Student: A helix lysine, ringed by three binder aspartates, marks this site on a CBS domain-containing protein from Candidatus Pacearchaeota.

The target sequence: MKVSQIMKKAYVIDSTLSLKEAAKIMSHKKIGGLLVINKDKIVGIITEGDIISSMSKSNAQVSTAMTKRVLSVSPDAEVDEVAKLMCENKIKRIPVIDNGKLLGLVKITDILGKTNSVEEGEFFFN

The starting nanobody: QVQLVESGGGSVQAGGSLRLSCAASGSGLSNYDLGWFRQAPGKEREGVAALDPSDGDTYYANSVKGRFTVSLDNAKNTVYLQMNSLKPEDTALYYCAAFAMRPGRLPTPGLVPYWGQGTQVTVSA

Predicted starting complex, target first:
């Protein structure tokens, strides 16, 4: 099964956006995570958890609370390979990129039960 | 893959109207905002209007607000750009595009994965 068959919408925001504004977008769009861009490059991932951990700094930029380690996968990558990569790197969301262009997003919860190489319990990191 | 085919370009006098159409097809189309960019000779390609199909939110460049309307026919997977009160500075090659959802902002072209071929709009004084 290819990642392109299970990838979902990717929502992107600028790295200079405030944590407060990011939270409003997550609420309005009913989503738990956003990709962060700077000058057409993906530079991070910000989640509801990141915002909650930084609540006293709600006017700060998302760049101050985001995860800067952003791996990506090809749309042609196999779901089993992506599941393994996410588990090994302890990541819950990974952008799908082809030739520098953003096609979508894979969440670990979207691949649960679609792989035979990783146990479901291994996806739920503390 | 998403495929985008524009139509409806042409020549019109200033103050006139045109309606551009973009037929969208392919797998995963629901994952993207749909919208319009334009490129005038010697200028950078710029965002004009965008629509999020999931909730109907729309976004416009300041230069076209109140004159242009982006809309979607879900049954036909066709996005439209209604252009009213056209000005000579609206003369450009207009592109349909499908791109990652960027709430409240028109996208920049660098991350856009899918473009149409473009349709020319010419507005004479």
């Amino acid at each position: 099964m290819k990642v392109s068959q299970i990838m979902k919408k990717a929502y992107v925001i600028d790295s200079t956006l405030s944590l407060k504004e990011a939270a409003k977008i997550m609420s309005h769009k009913k989503i738990g995570g956003l990709l962060v861009i700077n000058k057409d490059k993906i530079v991070g991932i910000i989640t509801e958890g990141d915002i909650i951990s930084s609540m006293s700094k709600s006017n700060a930029q998302v760049s101050t609370a985001m995860t800067k380690r952003v791996l990506s996968v090809s749309p042609d990558a196999e779901v089993d390979e992506v599941a393994k990569l996410m588990c090994e790197n302890k990541i819950k969301r990974i952008p799908v990129i082809d030739n520098g262009k953003l096609l979508g997003l894979v969440k670990i919860t979207d691949i649960l039960g679609k792989t035979n190489s990783v146990e479901e319990g291994e996806f739920f990191f503390n | 893959q998403v495929q985008l085919v524009e139509s409806g370009g042409g020549s019109v006098q200033a103050g006139g109207s045109l309606r551009l159409s973009c037929a969208a097809s392919g797998s995963g189309l629901s994952n993207y905002d749909l919208g319009w960019f334009r490129q005038a000779p010697g200028k950078e390609r710029e965002g004009v209007a965008a629509l999020d199909p999931s909730d109907g939110d729309t976004y416009y460049a300041n230069s076209v607000k109140g004159r242009f309307t982006v809309s979607l026919d879900n049954a036909k997977n066709t996005v439209y750009l209604q252009m009213n009160s056209l000005k000579p500075e609206d003369t450009a090659l207009y592109y349909c595009a499908a791109f990652a959802m960027r709430p409240g902002r028109l996208p920049t072209p660098g991350l856009v994965p899918y473009w149409g071929q473009g349709t020319q709009v010419t507005v004479s004084a």

How do they meet?

Tutor: Numbering each chain sequentially, without an antibody scheme, the binder's CDR2 loop faces that lysine, target Lys29. CDR1 reaches target Met7, Lys8 and Leu103, while CDR3 spreads across the strands. All structures and binding effects here come from computation, not experiment.

Student: For the first round, is Y32P with M101I better, worse or the same for binding?

Tutor: Far worse, by prediction. Binder Tyr32 rests against target Leu103 and hydrogen-bonds to its backbone; proline does neither, and neighbouring Asn31 also loses its hold. Binder Ile101 keeps methionine's contacts, so suspicion falls on the proline.

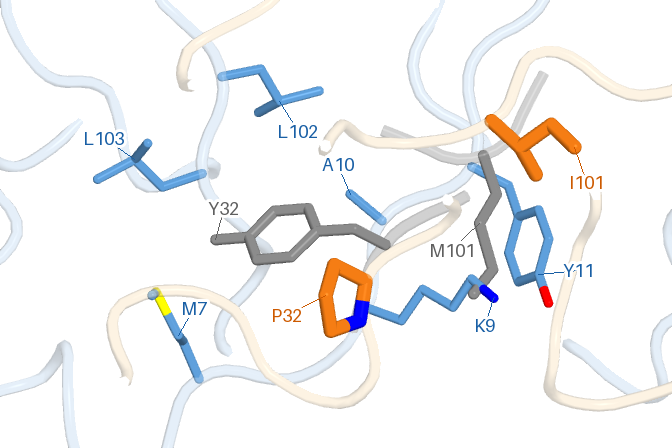
Y32P and M101I near target Tyr11 and Leu103, with old side chains gray, new ones orange and target residues blue. The close-ups each come from a single predicted structure, whose polar contacts are dashed; the text follows the consensus of the predictions, so the two can differ.

Student: Do Y32L and A100Y push affinity up or down?

Tutor: Sharply down, as modelled. Binder Leu32 gives up target Leu103 and only grazes Lys9. Binder Tyr100, despite its bulk, keeps target Leu102 but loses Ala10.

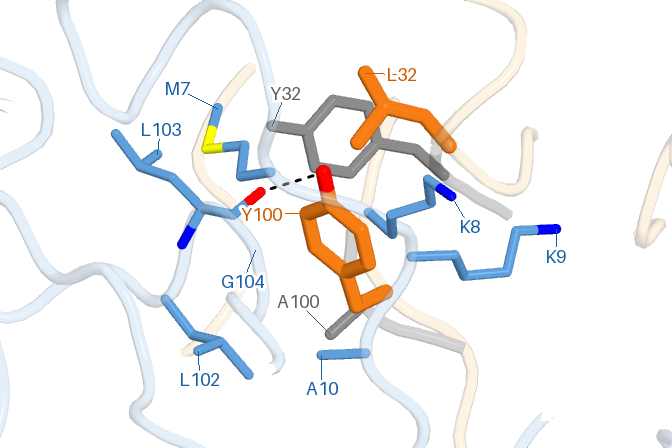
Y32L and A100Y near target Ala10, Leu102 and Leu103.

Student: Would Y32F with S54D bind weaker or stronger?

Tutor: Stronger, the prediction says, and this becomes the working design. Binder Phe32 stays against target Leu103 without tyrosine's hydrogen bond. Binder Asp54 forms a salt bridge with target Lys9, which serine hardly reaches. That charge pair plausibly helps, though neither change is isolated.

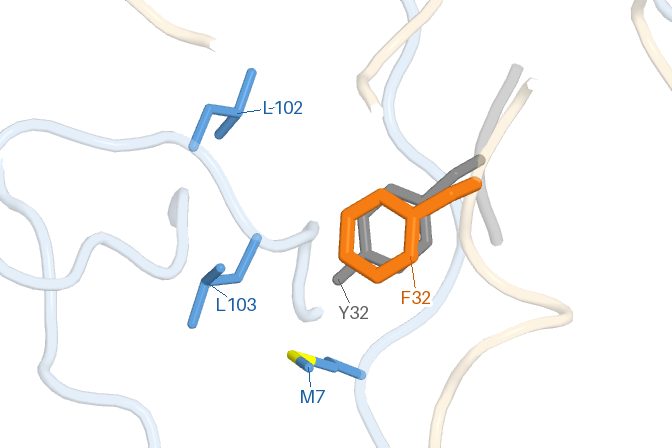
Y32F near target Met7, Leu102 and Leu103.

Student: Would you expect R102K and P113E to help engagement?

Tutor: No, they are expected to hinder it greatly. Binder Lys102 preserves arginine's contacts, but Glu113 trades target Leu103 for Lys101, and binder Leu111 loses its backbone bond to target Leu102. Proline's rigidity may support this stretch.

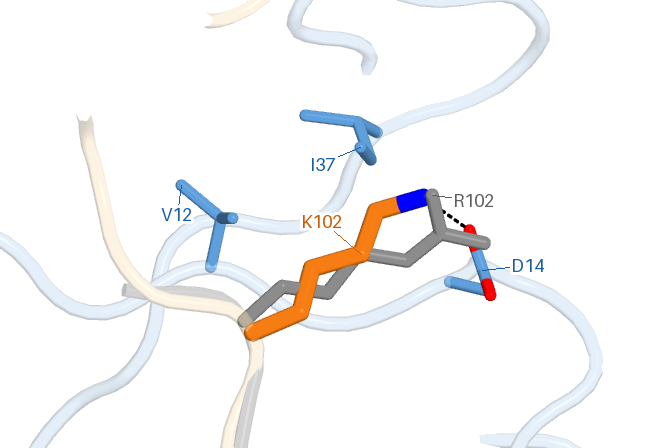
R102K near target Val12, Asp14 and Ile37.

Student: Is R102L with P103L better or worse than the working design?

Tutor: Predicted to be worse. Binder position 102 exchanges its salt bridge to target Asp14 for nonpolar contact with Ile13 and Ile37. The leucine at binder 103 keeps proline's partners and adds a backbone bond to target Val12. These gains apparently fail to compensate.

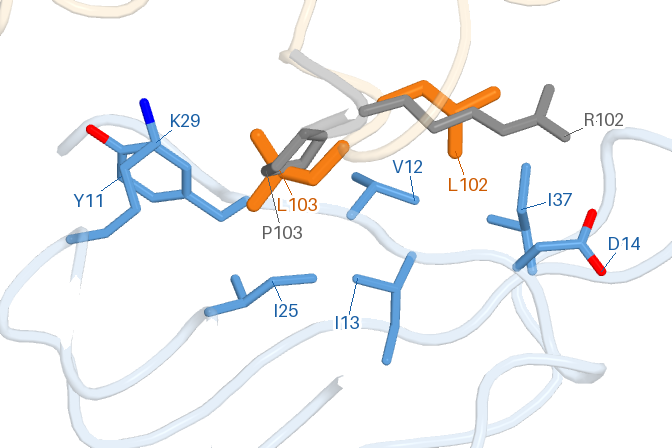
R102L and P103L near target Val12, Asp14 and Ile25.

Student: Which way do A100L and G110N move affinity?

Tutor: Neither way, it seems from the prediction. Binder Leu100 additionally reaches target Leu103, and binder Asn110 bonds to target Asp40 through its side chain instead of its backbone. Neither change is kept.

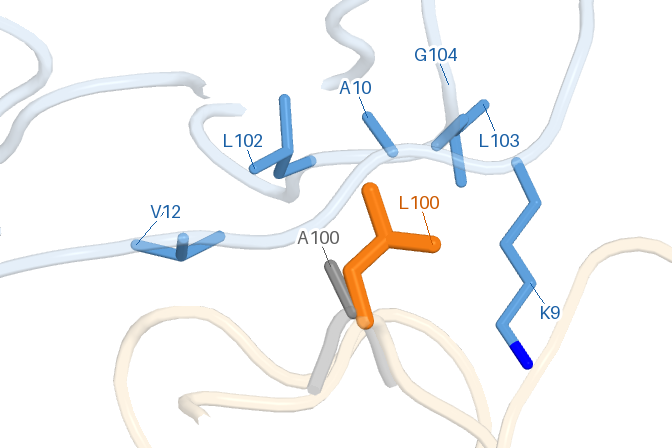
A100L near target Ala10, Leu102 and Leu103.

Student: Would D52R with Y114W bind weaker or stronger?

Tutor: Much weaker, as computed. Binder Asp52 pairs with target Lys9 and Lys29 and hydrogen-bonds to Tyr11. Arginine instead puts positive charge beside Lys29, and binder Asp57 loses target His28 and Lys29. Binder Trp114 still meets target Leu103, so repulsion is the likelier cause.

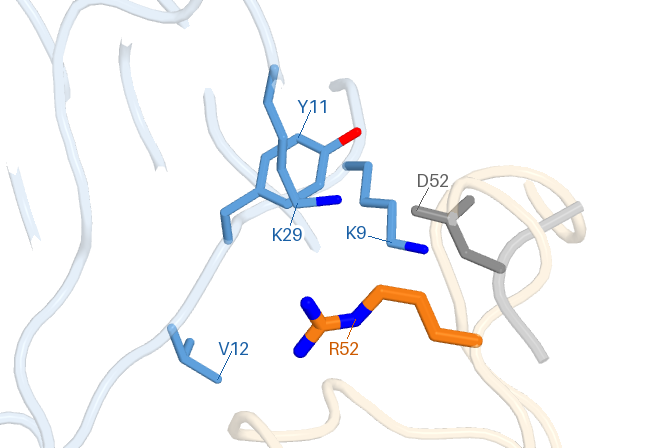
D52R near target Lys9, Tyr11 and Lys29.

Student: Should M101W and G110N help?

Tutor: No, they are predicted to hinder binding. Binder Trp101 retains methionine's contacts, but position 110 loses its bond to target Asp40. Binder Pro103 also leaves target Tyr11, and binder Leu111 loses its backbone bond, perhaps because the loop adjusts.

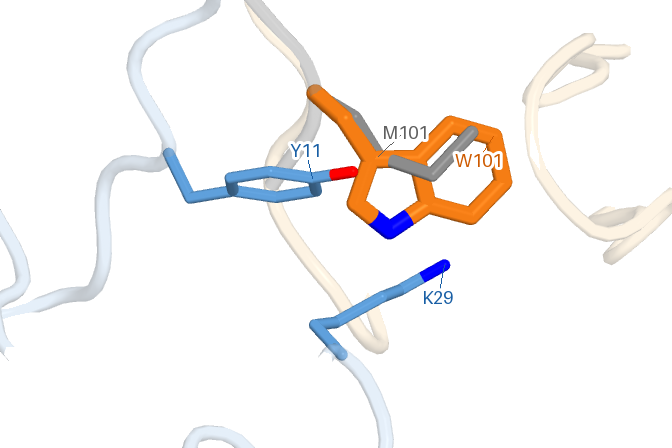
M101W near target Tyr11 and Lys29.

Student: Is D55N with R105L better, worse or the same?

Tutor: Far worse, in the model. Two salt bridges vanish: binder 55 to target Lys29, and binder 105 to target Asp14. Asparagine has aspartate's shape without its charge, and leucine offers an acid little. Either loss could dominate.

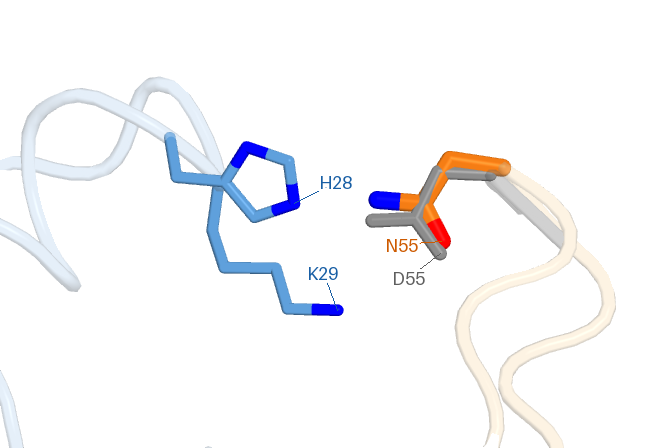
D55N near target His28 and Lys29.

Student: Do F32L and D52V send affinity up or down?

Tutor: Predicted affinity falls steeply. Binder Leu32 merely brushes target Leu103, where the ring sits snugly. Binder Val52 cannot replace aspartate's links to target Lys9, Lys29 and Tyr11.

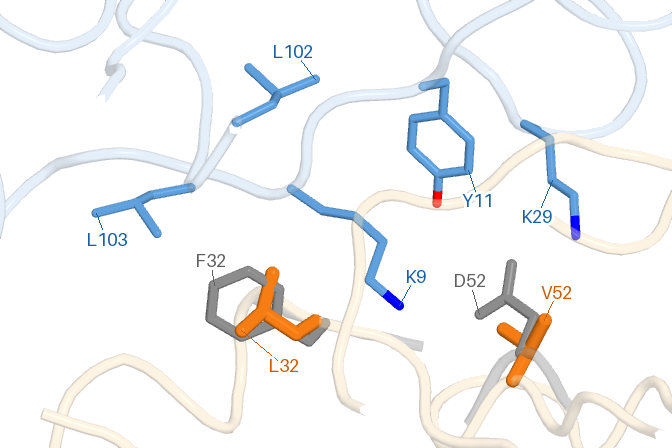
F32L and D52V near target Lys9, Lys29 and Leu103.

Student: Would N31E alone bind weaker or stronger?

Tutor: Weaker, by prediction. Binder Glu31 stays against target Lys8, but its hydrogen bond moves from the backbone of target Met7 to that of Lys9. The longer side chain may fit less well, despite the nearby lysines.

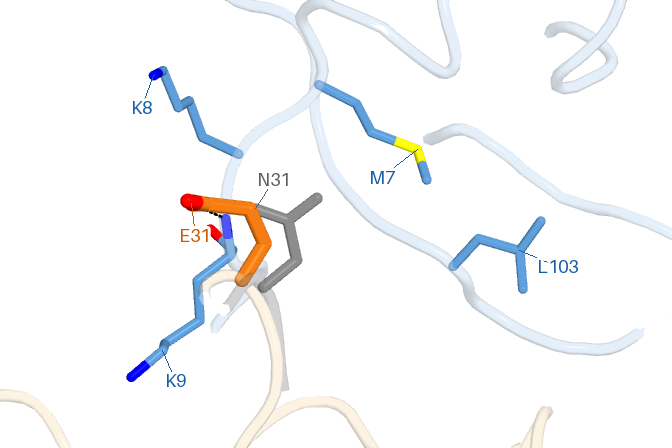
N31E near target Met7, Lys8 and Lys9.

Student: Would P103V and L111N help engagement?

Tutor: No, modelled engagement seems unaffected, so the working design stands. Binder Val103 trades target Lys29 for Ile13 and gains a backbone bond to Val12. Binder Asn111 hydrogen-bonds to target Asp40 but loses the backbone bond to target Leu102. Gains and losses may cancel.

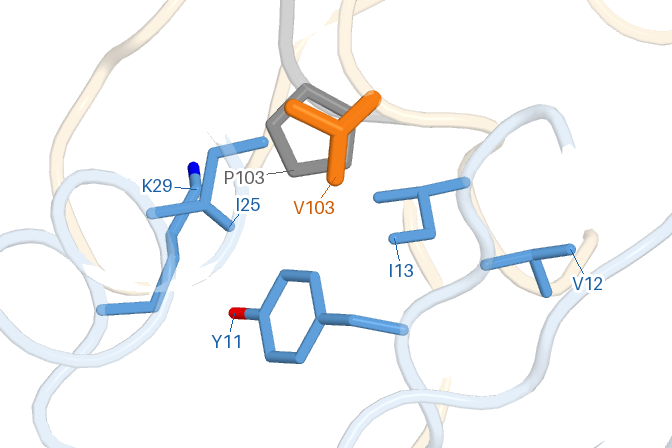
P103V near target Val12, Ile13 and Ile25.

Student: How does R102F with L111R compare?

Tutor: Worse, as computed. Binder Phe102 lies against target Val12 and Ile37 but forfeits the Asp14 salt bridge. Binder Arg111 gains one with target Asp40, plus bonds to the target backbone. The contacts alone don't explain the decline.

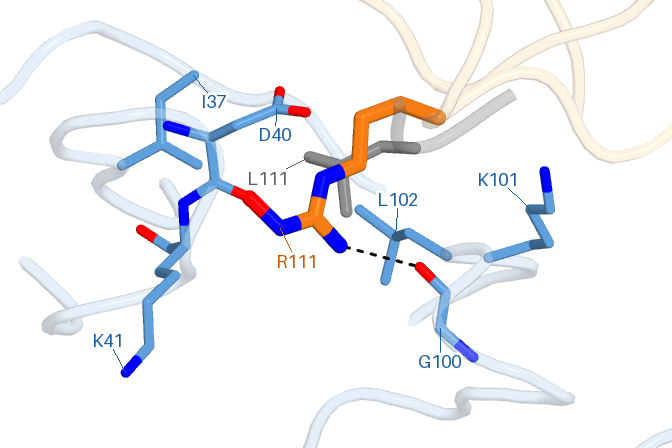
L111R near target Asp40, Gly100 and Leu102.

Student: Do T108R and V112Y raise affinity or lower it?

Tutor: They lower predicted affinity greatly. Binder Arg108 turns a hydrogen bond with target Asp40 into a salt bridge, but binder Tyr112 finds no stable partner where valine skims target Lys101. Binder Ala100 and Leu111 both lose their links to target Leu102, suggesting a disturbed loop.

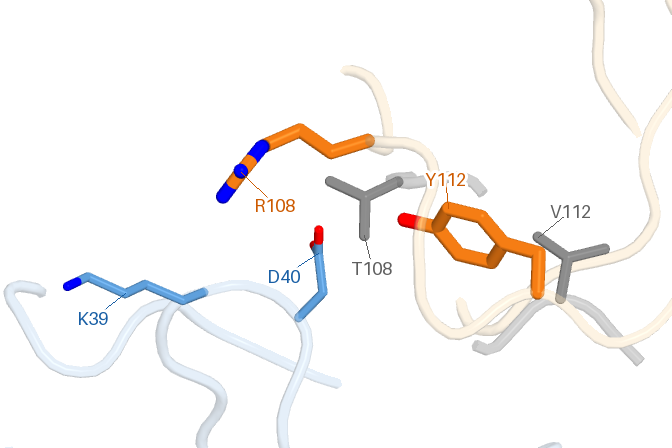
T108R and V112Y near target Lys39 and Asp40.

Student: Would D55K with R102Q bind weaker or stronger?

Tutor: Weaker is the expectation. Binder Lys55 still touches target Lys29, and binder Gln102 still touches target Val12, but the salt bridges from these positions to target Lys29 and Asp14 are gone.

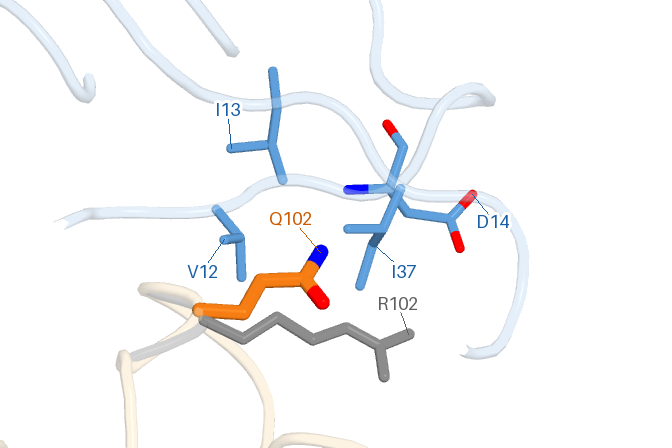
R102Q near target Val12 and Asp14.

Student: Would you expect D54Y and V112K to help?

Tutor: No, they should hinder binding badly, according to the model. Binder Tyr54 cannot keep aspartate's salt bridge to target Lys9, and binder Lys112 settles against target Gly100. The whole binder shifts, losing hydrogen bonds to target Asp40 and Lys101.

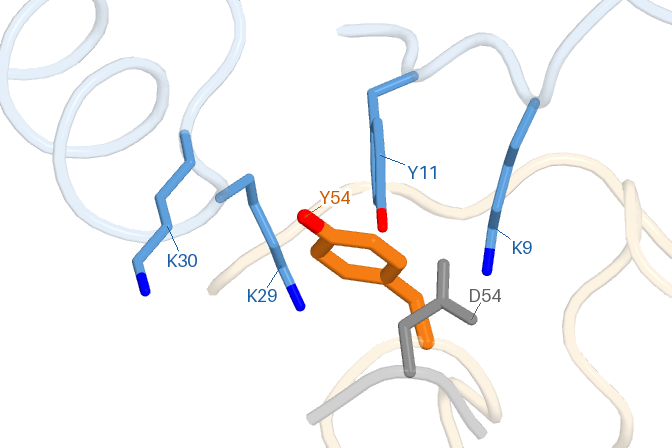
D54Y near target Lys9, Tyr11 and Lys29.

Student: Is M101L with R102P better, worse or the same?

Tutor: Better, by prediction, and both join the working design. Binder Pro102 gives up the salt bridge to target Asp14 and sits on Val12 and Ile37. Binder Leu101 loses target Tyr11 and the backbone bond to Val12. Elsewhere, binder Asn31 and Asp54 gain hydrogen bonds to target Lys9 and Tyr11, respectively. Leucine and phenylalanine at binder 102 also reach target Ile37 in losing rounds, so proline may contribute by shaping the loop, though its effect isn't isolated.

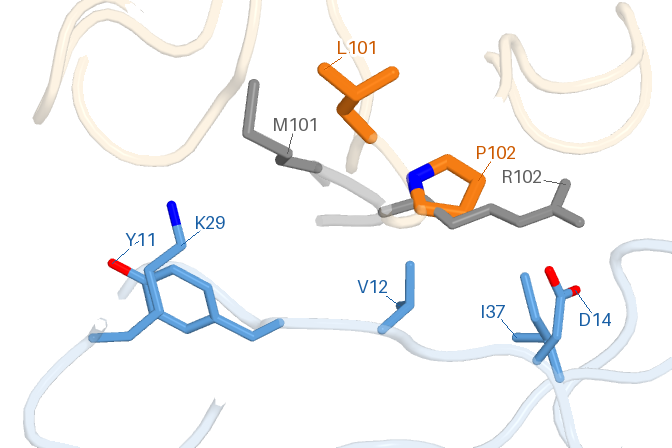
M101L and R102P near target Tyr11, Val12 and Ile37.

Student: Does L111F push affinity up or down?

Tutor: Up, as modelled, and it is kept. Binder Leu111 rests only on target Asp40, whereas phenylalanine also covers Val12 and Ile37. This change stands alone, and the larger ring probably helps by burying that nonpolar patch.

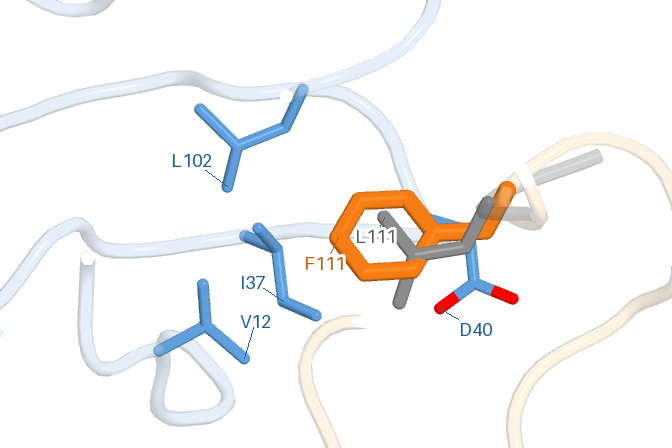
L111F near target Val12, Ile37 and Asp40.

Student: Which design comes out best overall?

Tutor: The one carrying Y32F, S54D, M101L, R102P and L111F. It is predicted to bind far better than the start, with a confidently modelled interface.

Its sequence: QVQLVESGGGSVQAGGSLRLSCAASGSGLSNFDLGWFRQAPGKEREGVAALDPDDGDTYYANSVKGRFTVSLDNAKNTVYLQMNSLKPEDTALYYCAAFALPPGRLPTPGFVPYWGQGTQVTVSA

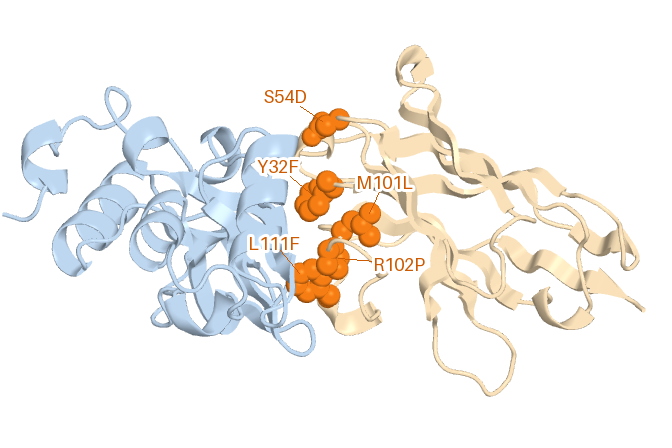
The final complex, with the target pale blue, the binder pale orange and side chains differing from the start as orange spheres.

Student: So what does this target want from a binder?

Tutor: The predictions favor aspartates at binder 52, 54, 55 and 57, facing target Lys9 and Lys29, and arginine at binder 105, facing target Asp14 and Asp40. They favor an aromatic ring at binder 32 against target Leu103, which binder Pro113 and Tyr114 also cover. Over target Val12 and Ile37, they favor binder Phe111 and Pro102, the latter seen only alongside binder Leu101.

They disfavor designs that neutralize or reverse the CDR2 acids, remove the ring at binder 32, or put glutamate at binder 31, though most of that evidence comes from paired changes. Extra contacts alone are not enough: both rounds that introduce an arginine to pair with target Asp40 lower predicted binding.